# Substitutions in a minibinder for a leucine zipper domain-containing protein

The target is a leucine zipper domain-containing protein from Gammaproteobacteria.

Target sequence: MNSHKHARLTPMGRALLVSRVLEMGWTVVAASHAAGISCRTGYKWLARFKAEGPSGLLDRSSRPRRMPRAMSAEEQSNLELLRRQRWPLWRIAMRAGRGMGTVSRCMKRLGLSRLASLEP

Starting binder: MTPIERLERRFEEIRDLFRSGRPDRAAAQDLLHEIGEAYASATDDEDAKRAFQLYVKLLAIIEADAASQ

The predicted pose of the binder on its target:
Amino acid sequence: MNSHKHARLTPMGRALLVSRVLEMGWTVVAASHAAGISCRTGYKWLARFKAEGPSGLLDRSSRPRRMPRAMSAEEQSNLELLRRQRWPLWRIAMRAGRGMGTVSRCMKRLGLSRLASLEP
Amino acid sequence: MTPIERLERRFEEIRDLFRSGRPDRAAAQDLLHEIGEAYASATDDEDAKRAFQLYVKLLAIIEADAASQ
Repeated sequence: MNSHKHARLTPMGRALLVSRVLEMGWTVVAASHAAGISCRTGYKWLARFKAEGPSGLLDRSSRPRRMPRAMSAEEQSNLELLRRQRWPLWRIAMRAGRGMGTVSRCMKRLGLSRLASLEP
Repeated sequence: MTPIERLERRFEEIRDLFRSGRPDRAAAQDLLHEIGEAYASATDDEDAKRAFQLYVKLLAIIEADAASQ
């Protein structure tokens, strides 16, 4: 199977593509070609990985749902501690099991959206 | 034993169960989640790389098993 339009990547294939680019230094073009997908699709999986981490590579039916519940004060305090350690928002979201939007809104309420607002 | 070494050992145990025809599919899913969390919390690039390599290997086992069912 070598046509870019005739293959659908499984979660393993998506993870392998990301590993080749980020760990092995392959170009997106080369990794996408090896996976039998278009470069546009390859860039989409990389972007999804950067936004959601490893869980973003799973089929939607295999992913945990976004937690719809409101964030407790204790939970918010834990996220604040991570942000004050200069964690990027995507890493905080992944650790907390929360969506990027939820974490971003939480950090905005706390005045921690930009790392420049933290002690140098 | 480091956290990533512990996950690698659990992977070997789960892989051996799949190879022996005694797959523990719930444990495999639990491990997949834990490896993803280890990647997210890794503070060292080498640990992150090891975690993601393990993630790919475990997905391959899970998918091969699902295809054989």

All structures and effects on binding here are computed predictions, not measurements.

## Design 1: E to R at position 63

The starting binder is the first incumbent, the design to beat. It has no reliable pose on the target, so its E63, in helix 3, has no known partners. Reversing this charge lowers computed binding, and the pose stays uncertain.

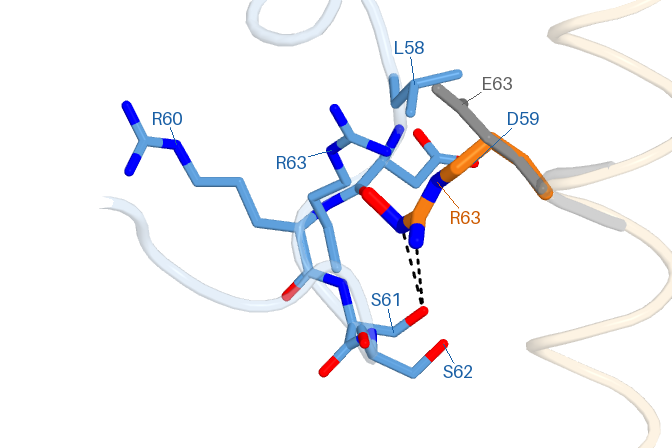
E to R at position 63 (old side chain gray, new orange), with target residues L58 through R63 in blue. Throughout, dashed lines are the polar contacts of just the one model drawn; the description keeps to bonds found in a majority of the models.

## Design 2: Y to E at position 39, Q to M at 53, E to Y at 63

Binder Y39 lies in helix 2, and Q53 and E63 in helix 3, all without established contacts. The result is a predicted loss, with no trustworthy pose to explain it.

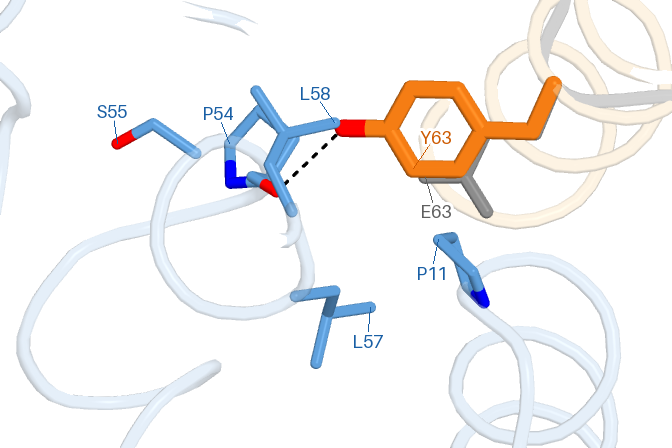
E to Y at position 63, with target P11, P54, S55, L57 and L58.

## Design 3: K to T at position 49

The binder's K49, in helix 3, also lacks a known partner. Shortening it and removing its charge is predicted to be harmful, and the placement remains unresolved.

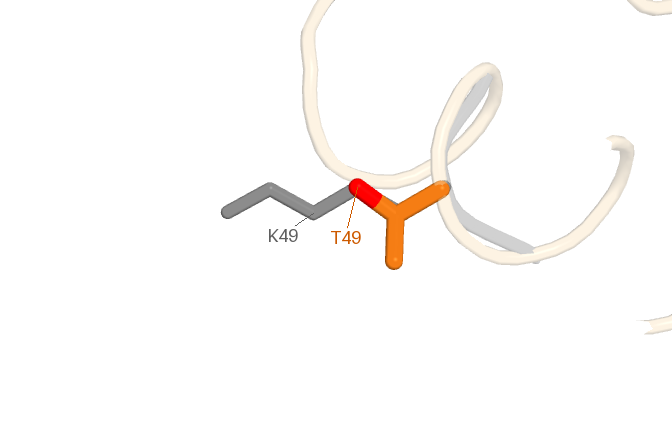
K to T at position 49, with no target residue close enough to draw.

## Design 4: A to I at position 40, A to Y at 48, Q to Y at 53

Three unassigned binder side chains grow bulkier, one in helix 2 and two in helix 3. Computed binding goes down. No dependable pose emerges, and their effects cannot be separated.

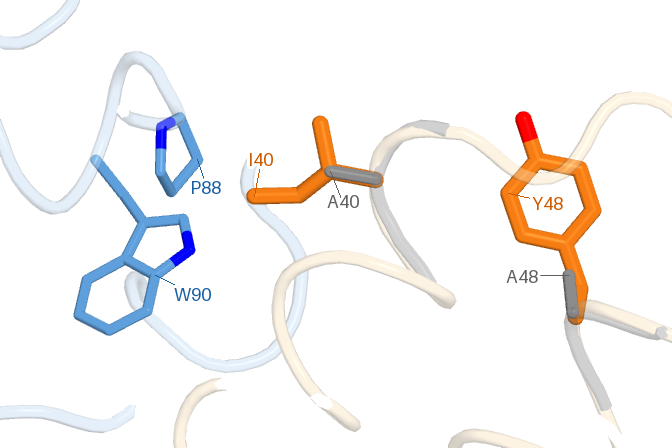
A to I at position 40 and A to Y at 48, with target P88 and W90.

## Design 5: F to I at position 52

Binder F52, in helix 3 and without defined contacts, trades its ring for a branched chain. This brings a predicted loss and leaves the docking unsettled.

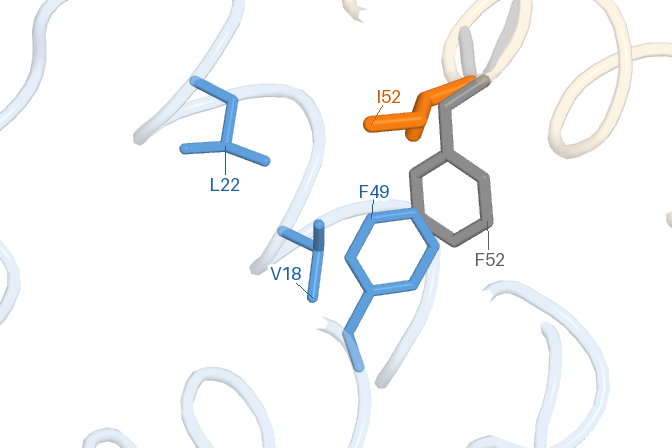
F to I at position 52, with target V18, L22 and F49.

## Design 6: K to R at position 49, F to Y at 52, A to V at 60

These conservative substitutions all fall in the binder's helix 3, whose partners are unknown. Together they are predicted to be harmful, again without a credible pose. The starting binder remains the incumbent.

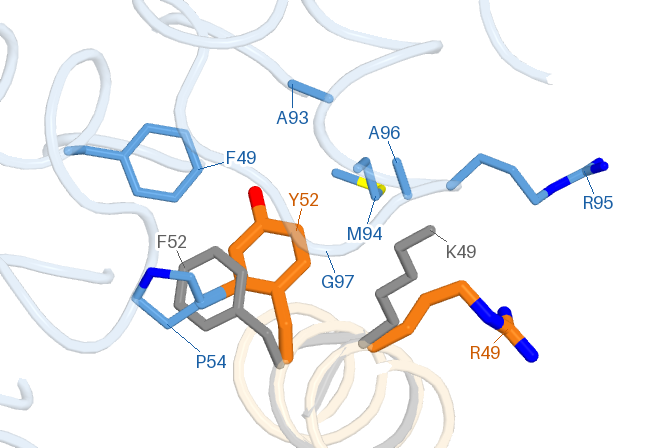
F to Y at position 52 and K to R at 49, with target F49, P54 and A93 through G97.

## Design 7: A to V at position 40

Binder A40, in helix 2, has no assigned contact. With valine there, computed binding goes up sharply, and this design becomes the incumbent.

A clear pose appears, with V40 against target M94. Two extra methyl groups probably let it reach the nonpolar methionine and settle the helix. Isoleucine brought no such gain in design 4, but it came with two new tyrosines.

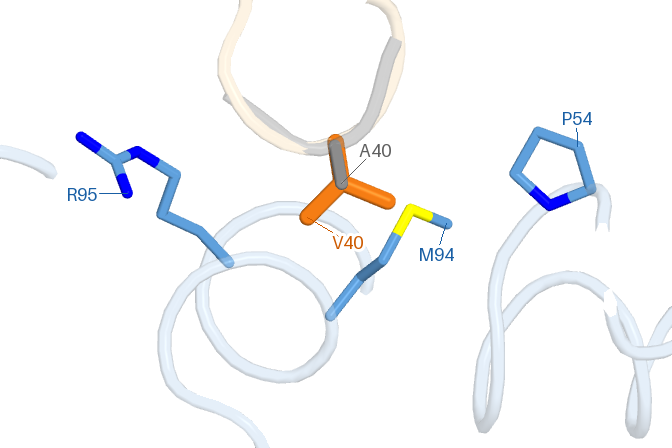
A to V at position 40, with target P54, M94 and R95.

## Design 8: F to W at position 52

In the incumbent, F52 nestles among target A15, V18, S19, F49, P54 and L57, a mostly hydrophobic pocket. Tryptophan gives a predicted loss.

W52 keeps most of these neighbors and hydrogen bonds to S19. However, binder V56 leaves target A15, while binder A60 meets target M12. The larger ring may nudge helix 3 out of its best fit.

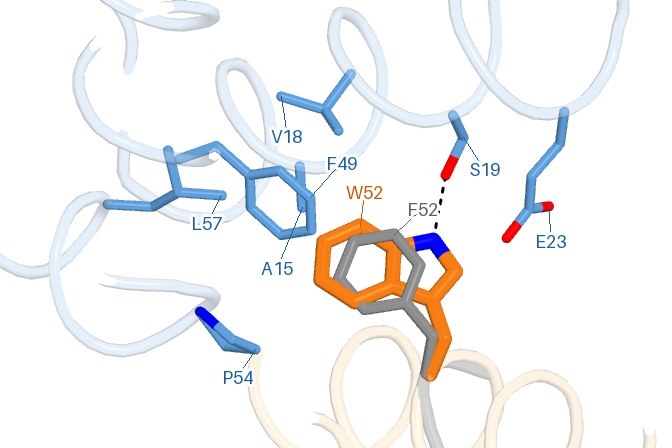
F to W at position 52, with target A15, V18, S19, F49, P54 and L57.

## Design 9: Y to N at position 55

Binder Y55, in helix 3, rests on target P54 and hydrogen bonds to its backbone. Computed binding falls steeply with asparagine, and the pose becomes unreliable. A small amide probably cannot replace the broad surface that an aromatic ring offers a proline.

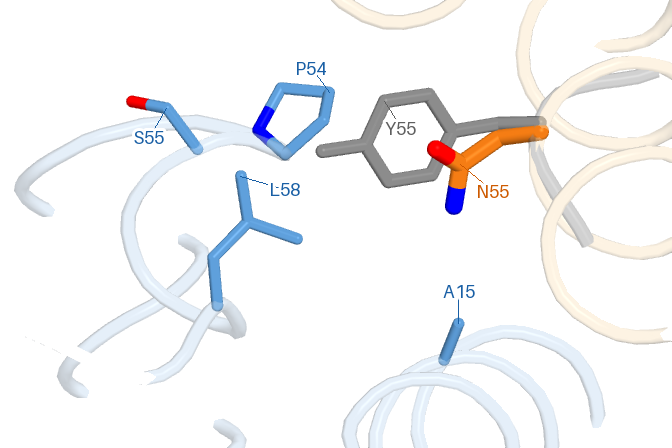
Y to N at position 55, with target A15, P54, S55 and L58.

## Design 10: V to M at position 56

Binder V56, in helix 3, touches target A15. Methionine is predicted to be harmless but no real improvement, so the incumbent stands.

M56 reaches target M12, L16 and S19 as well as A15. The cost of ordering a flexible chain may offset the extra packing.

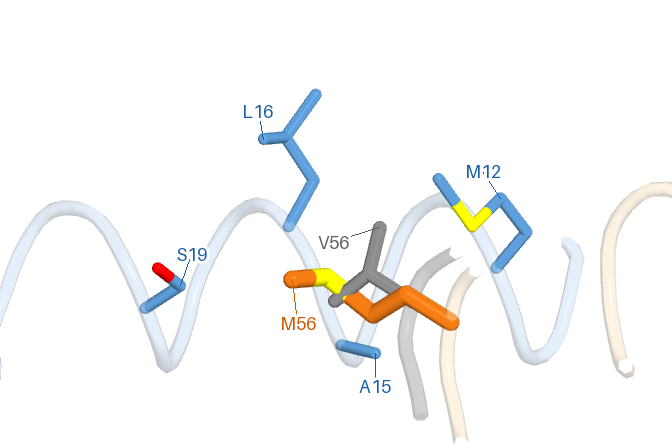
V to M at position 56, with target M12, A15, L16 and S19.

## Design 11: A to T at position 26, Y to F at 55, V to M at 56

Binder A26, in helix 2, has no lasting target contact, Y55 engages target P54, and V56 meets target A15. The combination is predicted to be helpful, and all three substitutions pass into the new incumbent.

F55 gives up the hydrogen bond but lies against target P54 and L58, while M56 covers M12 and A15. T26 stays out of the interface. Since M56 alone was neutral, a more hydrophobic ring at 55 is a plausible cause, though no design isolates it.

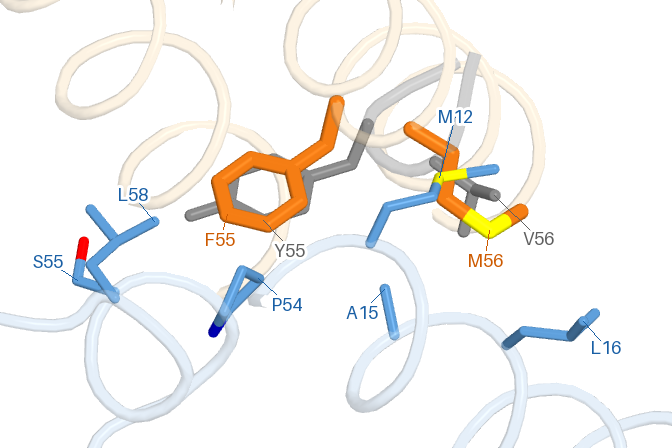
Y to F at position 55 and V to M at 56, with target M12, A15, P54 and L58.

## Design 12: L to F at position 32

Binder L32, in helix 2, leans on target L58. Phenylalanine causes a large predicted loss.

F32 still touches L58, and binder M56 adds target L16, so the contacts do not explain the drop. The rigid ring may crowd the binder's own helices.

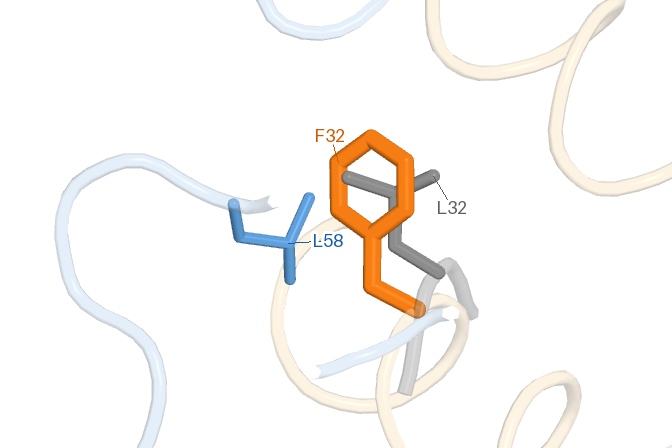
L to F at position 32, with target L58.

## Design 13: Y to L at position 39, D to E at 44, E to R at 63

Binder Y39 bridges target F49, P54 and M94, and loop residue D44 grazes target R91. Binder E63 sits against target T10 and M12, hydrogen bonding to T10 and the M12 backbone. Computed binding drops heavily, and no reliable pose survives.

Leucine may be too short to bridge, and arginine cannot accept hydrogen bonds as glutamate does. Either could be responsible.

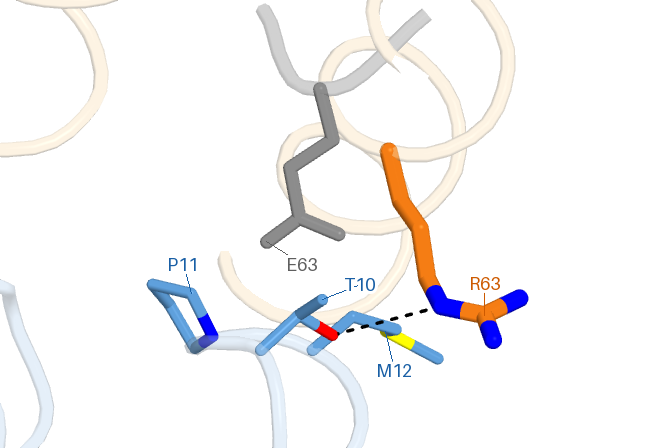
E to R at position 63, with target T10, P11 and M12.

## Design 14: A to S at position 42, D to I at 44, E to S at 63

In the binder's loop, the A42 backbone hydrogen bonds to target R91, which D44 brushes. E63 holds target T10 and M12. This set is predicted to be very harmful.

S42 only skims target W87, R91 and R95, I44 has no steady partner, and S63 scarcely reaches M12. Although binder M56 gains target L16, losing hydrogen bonds at both ends of the interface probably matters more.

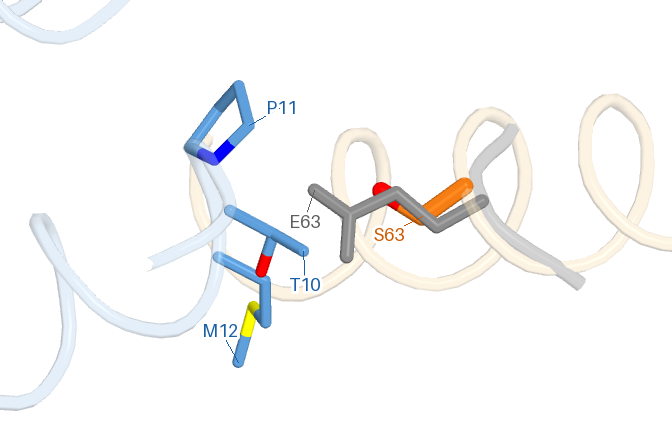
E to S at position 63, with target T10, P11 and M12.

## Design 15: E to R at position 37

Binder E37, in helix 2, makes no persistent target contact. Computed binding hardly moves, and the incumbent stays.

R37 finds no partner either. The bond from binder A42 to target R91 disappears, suggesting that it is dispensable by itself.

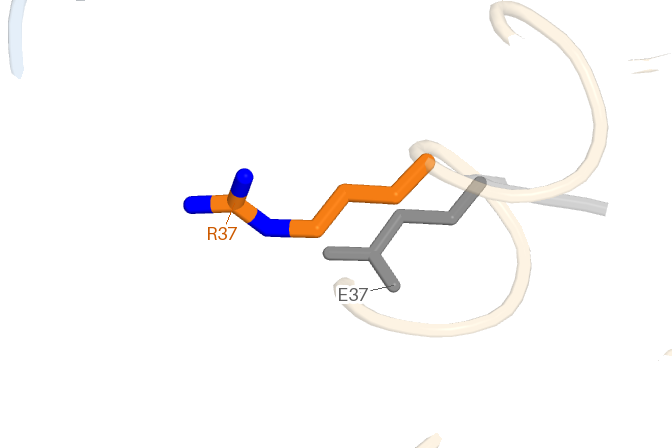
E to R at position 37, with no target residue close enough to draw.

## Design 16: V to K at position 40, T to L at 43, F to Y at 52

Binder V40 contacts target M94, loop residue T43 lightly touches target W87, R91 and R95, and F52 fills its pocket. Predicted binding is essentially unchanged, so none of these substitutions is kept.

K40 meets target G53 and M94, perhaps using its hydrocarbon stem as valine's stand-in, while L43 remains peripheral. Y52 packs only against target A15 and F49 but bonds to the A15 backbone. Binder K49 gains target E23, and A42 loses its bond to R91. Gains and losses may cancel.

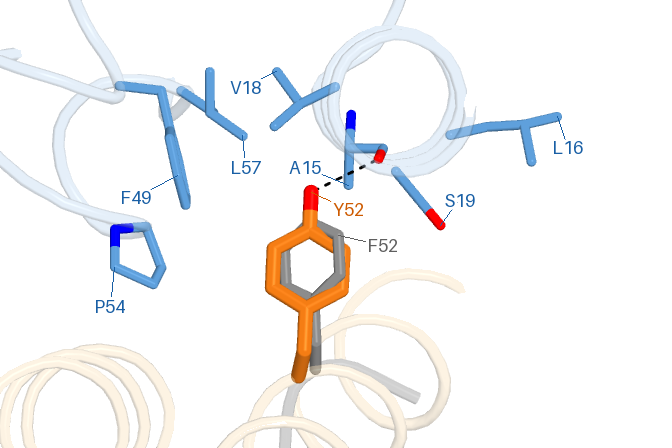
F to Y at position 52, with target A15, V18, S19, F49, P54 and L57.

## Design 17: Y to K at position 39, S to D at 41, A to I at 48

Binder Y39 spans target F49, P54 and M94. S41, also in helix 2, grazes target R95, and A48 grazes target R91. The outcome is a large predicted loss.

None of the new residues holds a contact, and the pose shifts. Binder G36 and E37 bond to target S55, while V40 leaves M94 and A42 leaves R91. Removing the ring from a hydrophobic patch is a likely contributor, though untested alone.

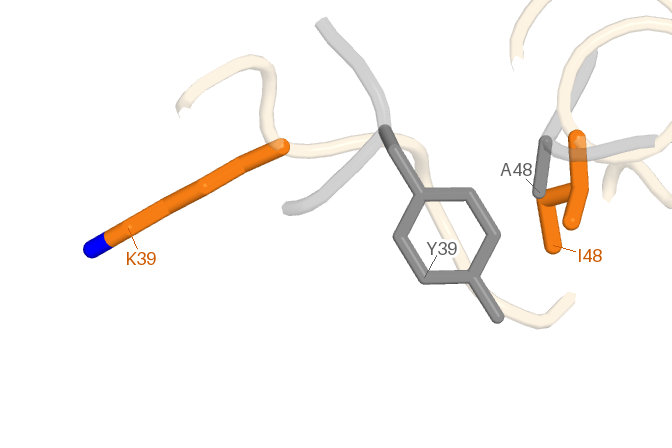
Y to K at position 39 and A to I at 48, with no target residue close enough to draw.

## What the target wants from a binder

The best overall is design 11, with T26, V40, F55 and M56. It has a confident pose and far higher computed binding than the start.

Final binder: MTPIERLERRFEEIRDLFRSGRPDRTAAQDLLHEIGEAYVSATDDEDAKRAFQLFMKLLAIIEADAASQ

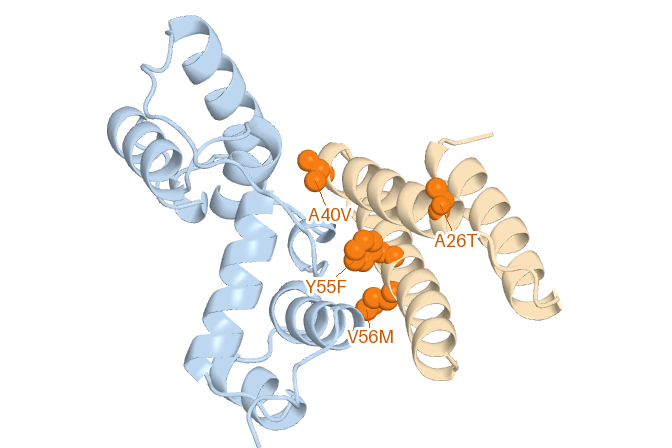
The final complex, with the target pale blue, the binder pale orange and substituted side chains as orange spheres.

The predictions favor a hydrophobic center built on three binder rings: F52 in the pocket around target A15, V18, F49 and L57, F55 on target P54 and L58, and Y39 across target F49, P54 and M94. Around them, binder L32 meets target L58, M56 and L59 cover the patch around target M12, and position 40 favors more than alanine against target M94, with valine the clearest case.

Polar contacts flank this center. Binder E63 hydrogen bonds to target T10 and M12, and binder D45 forms a salt bridge with target R91, though D45 was never varied.

The predictions discourage extra bulk as W52 or F32, and a small polar residue at 55. Every design replacing Y39 or E63 also fares worse, mostly alongside other substitutions. Additional contacts alone do not ensure a predicted gain, so side chains are best chosen for fit.